User: The target is a Streptococcus RelE/ParE family toxin from a type II toxin-antitoxin system: MEKYRVIISPKLIEQIKSIRDYVANVKLSPETAERLVTAIFDEIESLELFPERGFDADEKIGVKIDKNGRSSRGIIIQNGKYIVIYTVNQEEHIVEVAFLFSSKTDYAKLFR

The starting binder is an antibody Fv: VH: QITLKESGPTLVKPTQTLTLTCTFSGFSVDDADVGVSWIRQPPGKALEWLASIDFDDEKYYNPSLKSRLTVTKDTSKNQVVLTMTNMDPVDTATYYCARPKNNSINYWGQGTLVTVSS VL: DIQMTQSPSSLSTSVGDRVTITCRASQDIEGALAWYQQKPGKAPKLLIYDAKLLASGVASRFSGSGSGTDFTFTISSLQPEDVATYFCQQNWDGVITFGQGTKLEIK

This is the structural model for those sequences.
């Protein structure tokens, strides 16, 4: 079984921090926010195995998402709350995780 | 150790309202990577999801049953409550509370059989 | 409304045989597919999540494959303790539906 190295973009880290801050200060508590962040990272790290399992994100959104033209894939995490978008470099065994979006927003607008 | 346990009446008359309580330990209903789901299974038949409630109090209902269902949580008691109105004999089933995680359900209560009969 | 169609509805085979069960979704569910084992009188047990990932503590003879609308569950070599009913489950957009189940028996 081949394991991939999962690399998380600075943009994605900012998106996770925004979710943490919202949960900690507006919705619930710092303790709950920390558990959410841990769970999100754990689900992203699951891409170390079978990263080709994700859906075709370019097809779903209708545009090439990656500015360098690489094929983008996506997975659903947190029981449907978020979509994580990434690219797979099979030759180097690297997964580059680029974005996290709420599944309830029209995130496709950001790429048009 | 993570556990979930269903409690409530085992016999309900037609037209009555069923109230079931899920009590859990080993995790909090406010844990952000988890929520609680209610699922039922009529004897010898398929599983049917009823409702879910997550850490931020967002609620999800089976569209075919949503007019009859209410799910709420009480964080101080580590409990989730399901209410189902206008019970009918076809609603006879084993009712489970369960912990969703990773787009699936990784922990299930033992289930409670609820019989709807005159 | 997403419907999950499972086949076969029942299967009888021998210890050591390869078992294949299929699940078809009425629309693309983006790989959010789980497989469960349920023995009589017991709650279901999670085996596979996200179509292909093995749940913790589950034997490696169990595997999942597929994407889009067509998914397959495989037992590479049937063991006596694998006699059970198997269900698929989807969780697209917070709405959960289950397949009708496949009853697996040993000849």
């Amino acid at each position: 079984m081949e394991k991939y190295r999962v690399i998380i973009s600075p943009k994605l880290i900012e998106q996770i921090k925004s979710i943490r801050d919202y949960v900690a200060n507006v919705k619930l508590s710092p303790e709950t926010a920390e558990r959410l962040v841990t769970a999100i990272f754990d689900e992203i790290e699951s891409l170390e195995l079978f990263p080709e399992r994700g859906f075709d994100a370019d097809e779903k959104i209708g545009v090439k998402i990656d500015k360098n033209g690489r094929s983008s894939r996506g997975i659903i995490i947190q029981n449907g709350k978020y979509i994580v978008i990434y690219t797979v470099n099979q030759e180097e065994h690297i997964v580059e995780v680029a974005f996290l979006f709420s599944s309830k927003t029209d995130y496709a607008k950001l790429f048009r | 150790q993570i556990t979930l346990k269903e409690s409530g009446p085992t016999l309900v008359k037609p037209t009555q309202t069923l109230t079931l309580t899920c009590t859990f330990s080993g995790f909090s209903v406010d844990d952000a990577d988890v929520g609680v789901s209610w699922i039922r299974q009529p004897p010898g038949k398929a599983l049917e999801w009823l409702a879910s409630i997550d850490f931020d109090d967002e609620k999800y209902y089976n569209p075919s049953l949503k007019s009859r269902l209410t799910v709420t949580k009480d964080t101080s008691k580590n409990q989730v409550v399901l209410t189902m109105t206008n019970m009918d004999p076809v609603d006879t089933a084993t009712y489970y509370c369960a912990r969703p995680k990773n787009n699936s359900i990784n922990y299930w209560g033992q289930g409670t059989l609820v019989t709807v009969s005159s | 409304d997403i419907q999950m169609t499972q086949s076969p509805s029942s299967l009888s085979t021998s210890v050591g045989d390869r078992v294949t069960i299929t699940c078809r979704a009425s629309q693309d569910i983006e790989g959010a597919l789980a497989w469960y084992q349920q023995k009589p009188g017991k709650a279901p047990k999670l085996l596979i999540y996200d179509a292909k990932l093995l749940a913790s503590g589950v034997a490696s003879r169990f595997s999942g494959s597929g994407s889009g609308t067509d998914f397959t569950f495989t037992i590479s070599s049937l063991q006596p303790e694998d006699v059970a009913t198997y269900f698929c489950q989807q969780n697209w957009d917070g709405v959960i539906t289950f397949g009708q189940g496949t009853k697996l028996e040993i000849k």

Where does it sit?

Expert: It spans a helix bearing Thr32, Arg35 and Ala39 and the strands and loop from Ile76 to Lys81, with Lys27, Arg53, Lys60 and Lys104 adding positive charge. Unprefixed residues are the target's, while H: and L: mark the antibody's heavy and light chains, each numbered sequentially. All structures, and all verdicts on binding, are computed rather than measured.

User: Call the best design so far the parent. The first trial combines H:P100S, H:K101Y, H:N106D and L:I29D. I claim it beats the parent. Agree or disagree?

Expert: Disagree; it is predicted to bind worse. H:Pro100 and H:Lys101 only graze Asn79, and the other two positions have no steady partner. The variant cannot be placed reliably, so contacts don't explain the loss.

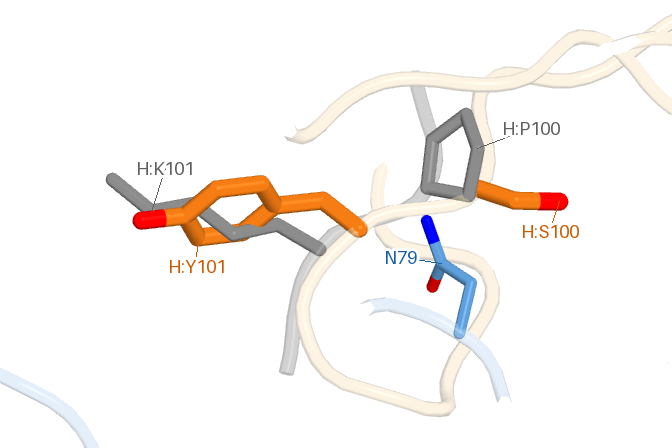
H:K101Y and H:P100S near Asn79, with old side chains gray, new ones orange and target residues blue. These views use one predicted model apiece and draw its polar contacts as dashes; the description keeps to bonds found in a majority of the models.

User: Tag H:A32F as better, worse or tie.

Expert: Worse, by prediction. H:Ala32 nestles against Thr32, Arg35 and Leu36, and with phenylalanine no dependable pose emerges. A large, rigid ring probably doesn't fit against this stretch of helix.

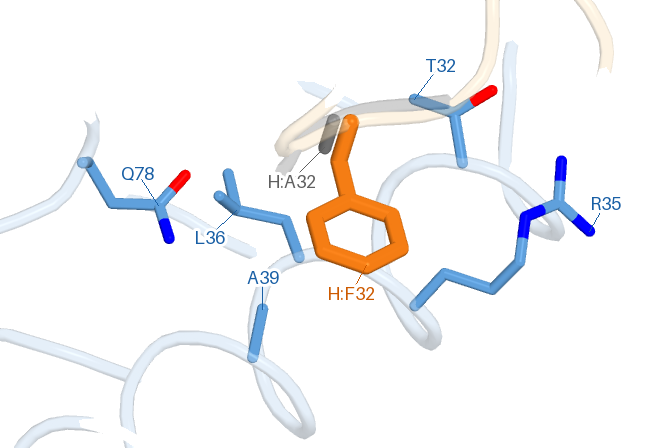
H:A32F beside Thr32, Arg35 and Leu36.

User: What is the expected outcome of H:F55Y, H:E58Y, H:K101S and L:L53E together?

Expert: Likely impaired relative to the parent. There, H:Phe55 lies against Leu28 and Lys81, H:Glu58 forms salt bridges with Lys81 and Lys104, and L:Leu53 rests on Arg53. Losing the bridges may hurt, but the new arrangement is uncertain and no mutation is isolated.

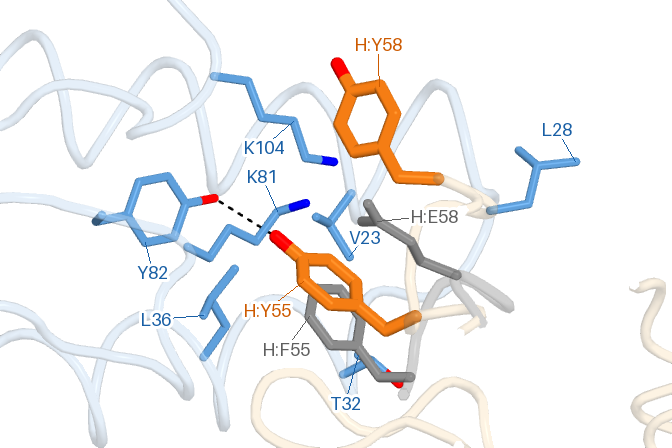
H:F55Y and H:E58Y near Leu28, Lys81 and Lys104.

User: Would adopting H:D33H, H:D56W, H:N103Y and L:L53A improve our hit?

Expert: No, a predicted setback. In the parent, H:Asp33 touches Ala39, H:Asp56 pairs with Lys81, and H:Asn103 hydrogen-bonds to the backbone of Ile76 and Asn79. Bulky rings may disrupt these contacts, and alanine offers Arg53 less surface, though there is no trustworthy pose to check.

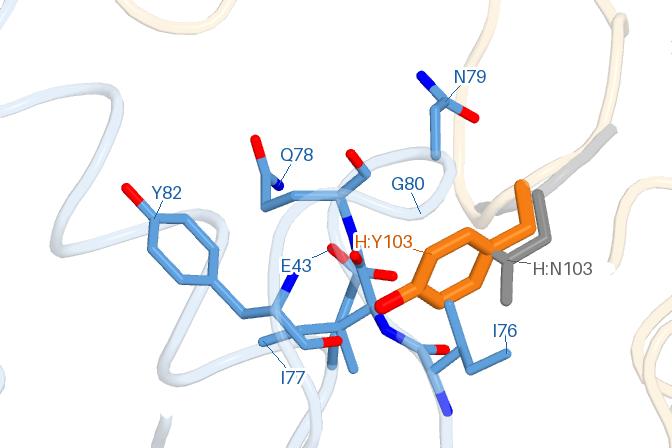
H:N103Y, laid onto the parent's pose, near Ile76, Gln78 and Asn79.

User: I claim H:D33Y alone binds better than the parent. Agree?

Expert: Disagree; computed binding is worse. Tyrosine may be too large for the aspartate's place beside Ala39, but the variant's contacts are unresolved.

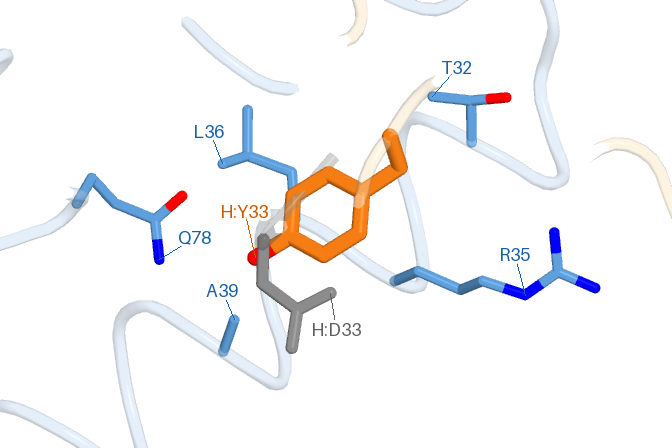
H:D33Y, laid onto the parent's pose, near Ala39 and Gln78.

User: Better, worse or tie for H:Y60E, H:S104H, L:E30F and L:D50E?

Expert: Worse, as modelled. L:Glu30 lies against Phe55 and Ile76 and forms a salt bridge with Lys60, while the other three hardly reach the target. That bridge is a suspect, but four mutations and an unsettled pose leave the cause open.

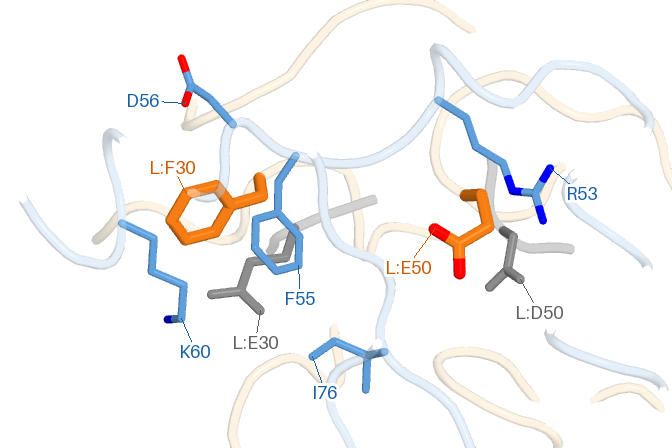
L:E30F and L:D50E near Arg53, Phe55 and Lys60.

User: Give the expected outcome of H:D30N, H:D56Y, H:E58D and L:E30D.

Expert: Likely impaired. H:Asp30 only brushes Leu28 and Thr32, but the other three acids pair with target lysines. Removing one and shortening two could weaken those pairings, although the new geometry is unclear. The starting design remains the parent.

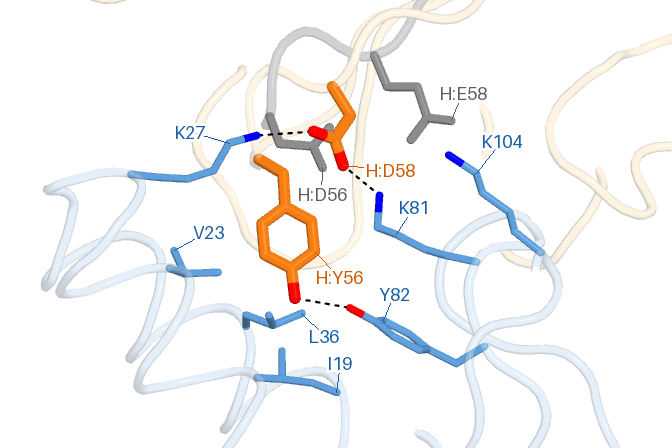
H:D56Y and H:E58D near Lys27, Lys81 and Lys104.

User: Would swapping the parent for the L:N91V variant help?

Expert: Yes, a predicted improvement, and it becomes the parent. The asparagine skims Asn79, whereas valine packs against it, suggesting that a compact nonpolar group fits better.

Contacts shift elsewhere too. H:Glu58 gains a salt bridge with Lys27, H:Asn103 bonds to the Gly80 backbone, and L:Ala32 meets Ile76. H:Asp31 loses its packing against Arg35, H:Phe55 its packing against Leu28, and H:Asp56 its bridge to Lys81.

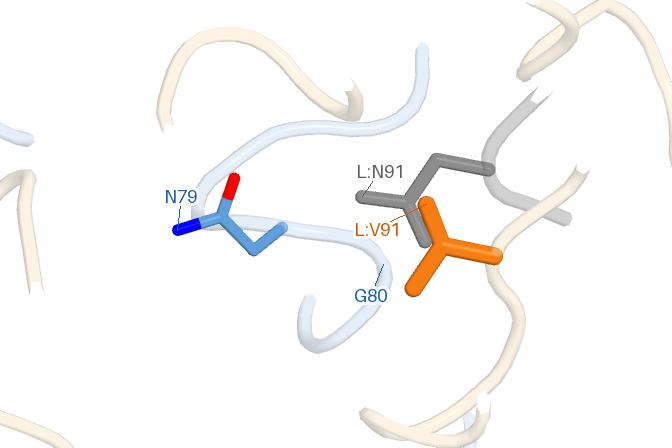
L:N91V beside Asn79 and Gly80.

User: My claim is that H:D33N with H:P100L beats this parent. Agree or disagree?

Expert: Agree, it is predicted to bind better, and both carry forward. H:Asp33 by now only grazes Ala39, Gln78 and Asn79, while asparagine hydrogen-bonds to Glu43 and Gln78. An amide can donate to an acid that aspartate would repel. H:Leu100 also sits against Asn79, which proline scarcely reaches. Either mutation, or both, could be responsible.

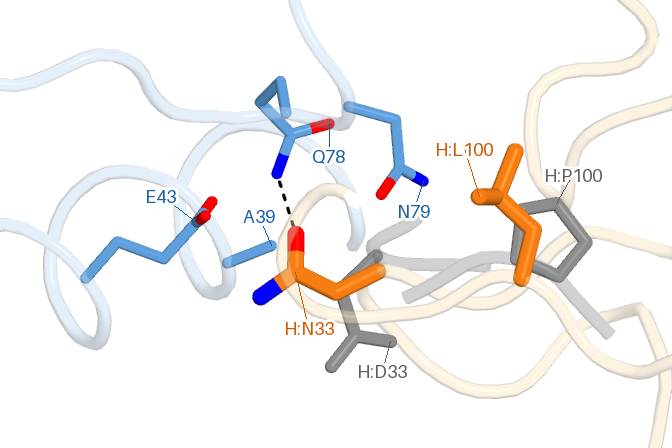
H:D33N and H:P100L near Glu43, Gln78 and Asn79.

User: Which tag does L:G94H get?

Expert: A predicted tie, so glycine stays. Histidine keeps the backbone hydrogen bond with Asn79 and adds packing against Asn79 and Lys81. Contacts also form with Ala39 and Arg35, but H:Asp54 loses its Lys81 bridge, and H:Asn102 and H:Asn103 lose backbone bonds to Asn79. Gains and losses seem to cancel.

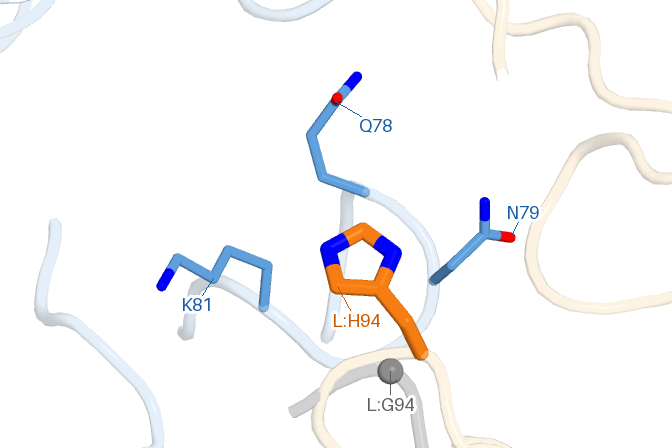
L:G94H beside Gln78, Asn79 and Lys81.

User: What should I expect from H:A32L?

Expert: Likely improved binding, and it joins the parent. Alanine now rests on Ala39, and leucine reaches Thr38 too. Neighbouring H:Asn33 gains hydrogen bonds to Asp42 and the Ala39 backbone, though H:Asn102 loses its bond to Asn79. Leucine may adapt to the helix better than phenylalanine, but that trial has a different parent.

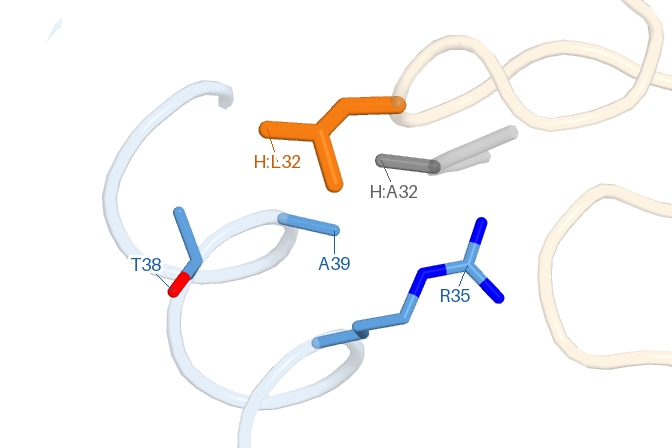
H:A32L beside Arg35, Thr38 and Ala39.

User: Would H:D54Q improve our hit?

Expert: No, it is computed to be a lateral change, and the parent stands. The aspartate is only marginally in touch with Lys81 here, and glutamine hydrogen-bonds to Asn79. The new bond may just offset the lost negative charge.

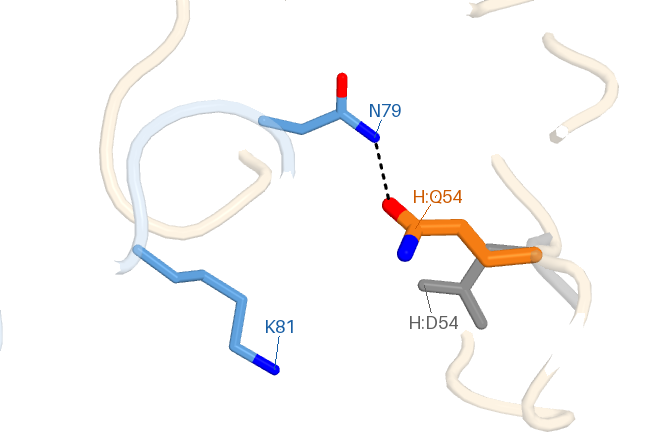
H:D54Q near Asn79 and Lys81.

User: I claim L:L53F makes a better binder. Do you agree?

Expert: I disagree; predicted binding is far worse. Both side chains lean on Arg53, and L:Lys52 gains a contact there. The contacts don't account for so large a drop.

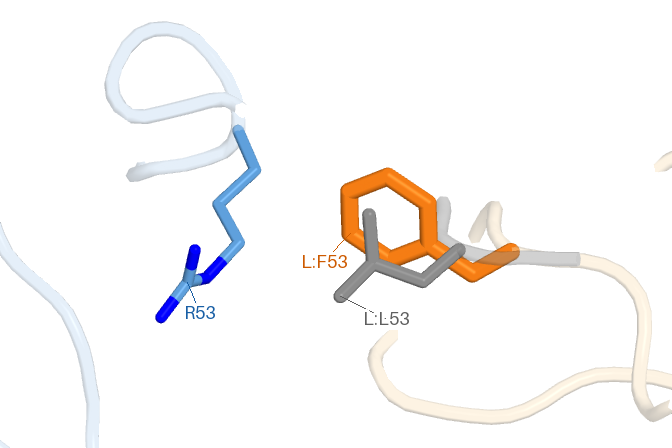
L:L53F beside Arg53.

User: And L:L53E: better, worse or tie?

Expert: Worse in the prediction. Glutamate also lies against Arg53, again joined by L:Lys52, but forms no salt bridge. It may pay for shedding water without a charge pair in return.

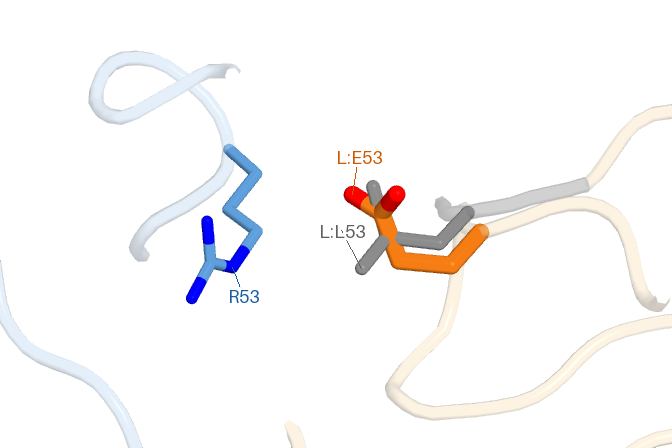
L:L53E beside Arg53.

User: Report the expected outcome of H:D54K.

Expert: Likely impaired, and severely. Like glutamine, lysine hydrogen-bonds to Asn79, but H:Asn103 loses its bond to the Gly80 backbone. Since neutral glutamine is tolerated, a positive charge near Lys81 is a plausible culprit.

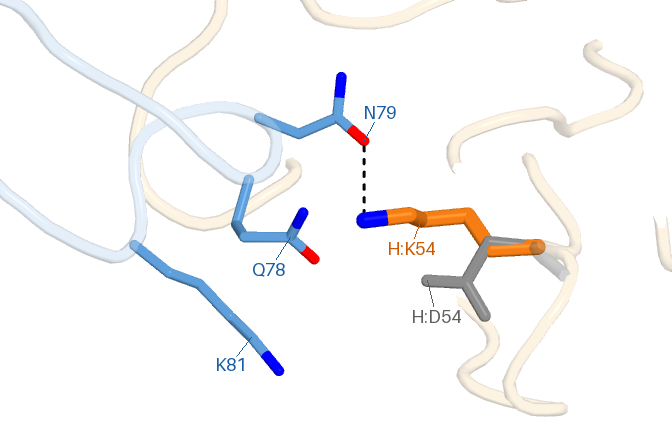
H:D54K near Gln78, Asn79 and Lys81.

User: Would a variant with L:E30I, L:G31N, L:A32L and L:L53F improve on the parent?

Expert: Yes, a predicted improvement, and all four are kept. L:Ile30 stays against Phe55, Lys60 and Ile76, giving up glutamate's Lys60 bridge, Tyr107 hydrogen bond and Ile83 contact. L:Leu32 takes alanine's place against Ile76, L:Asn31 stays as peripheral as glycine, and L:Phe53 reaches Phe50 as well as Arg53.

Elsewhere, H:Leu32 meets Asp42 and L:Asp93 gains a backbone bond with Asn79, while H:Asn33 loses its hold on Ala39 and H:Asn103 its bond to Gly80. Better hydrophobic coverage may outweigh the losses, but no single mutation earns the credit. L:L53F alone is predicted to be far worse, so its context may matter.

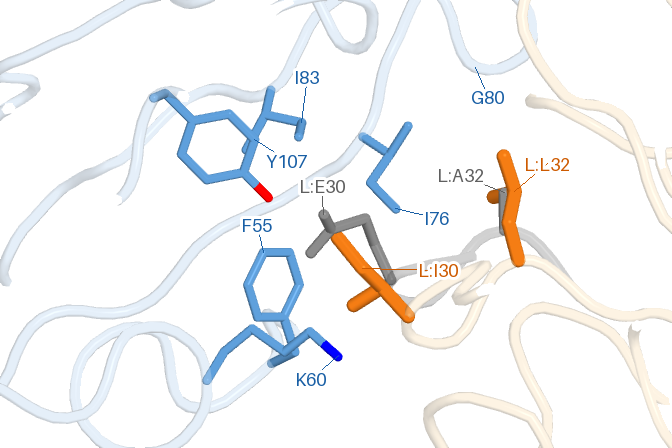
L:E30I and L:A32L near Phe55, Lys60 and Ile76.

User: Which design is best overall?

Expert: The one carrying H:A32L, H:D33N, H:P100L, L:E30I, L:G31N, L:A32L, L:L53F and L:N91V. Its interface is modelled with confidence, and it is predicted to bind far better than the start.

Its sequence is: VH: QITLKESGPTLVKPTQTLTLTCTFSGFSVDDLNVGVSWIRQPPGKALEWLASIDFDDEKYYNPSLKSRLTVTKDTSKNQVVLTMTNMDPVDTATYYCARLKNNSINYWGQGTLVTVSS VL: DIQMTQSPSSLSTSVGDRVTITCRASQDIINLLAWYQQKPGKAPKLLIYDAKFLASGVASRFSGSGSGTDFTFTISSLQPEDVATYFCQQVWDGVITFGQGTKLEIK

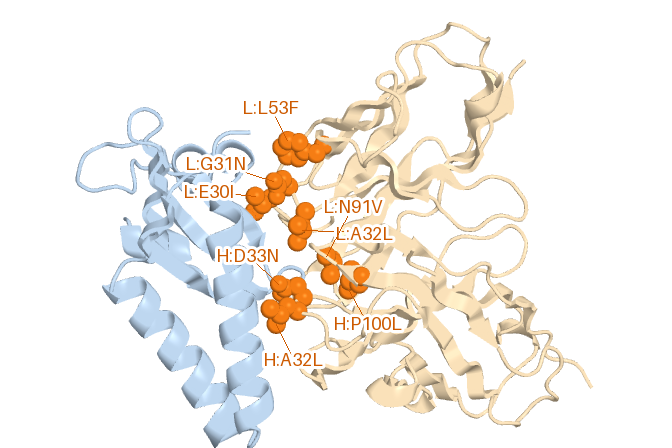
The whole final complex, with the target pale blue, the binder pale orange and side chains that differ from the start as orange spheres.

User: What does this target want from a binder?

Expert: The predictions favor surrounding Asn79, with aliphatic side chains at L:Val91 and H:Leu100 and hydrogen bonds from H:Asn103 and the backbones of L:Asp93 and L:Gly94. Along the helix, they favor a medium aliphatic at H:Leu32 and a neutral amide at H:Asn33 facing Asp42 and Gln78, with aromatic H:Phe55 alongside. The surface around Phe50, Phe55 and Ile76 suits nonpolar L:Ile30, L:Leu32 and L:Phe53 as a set, next to L:Trp92. Acids meet the basic residues: H:Asp30 with Arg35, H:Glu58 with Lys27, L:Asp28 with Lys60 and L:Asp93 with Lys104.

They disfavor large aromatics at H:32 and H:33, lysine at H:54, and phenylalanine or glutamate as a lone mutation at L:53. Replacing lysine-paired acids with aromatics also looks unfavorable, though that evidence comes only from combined mutations.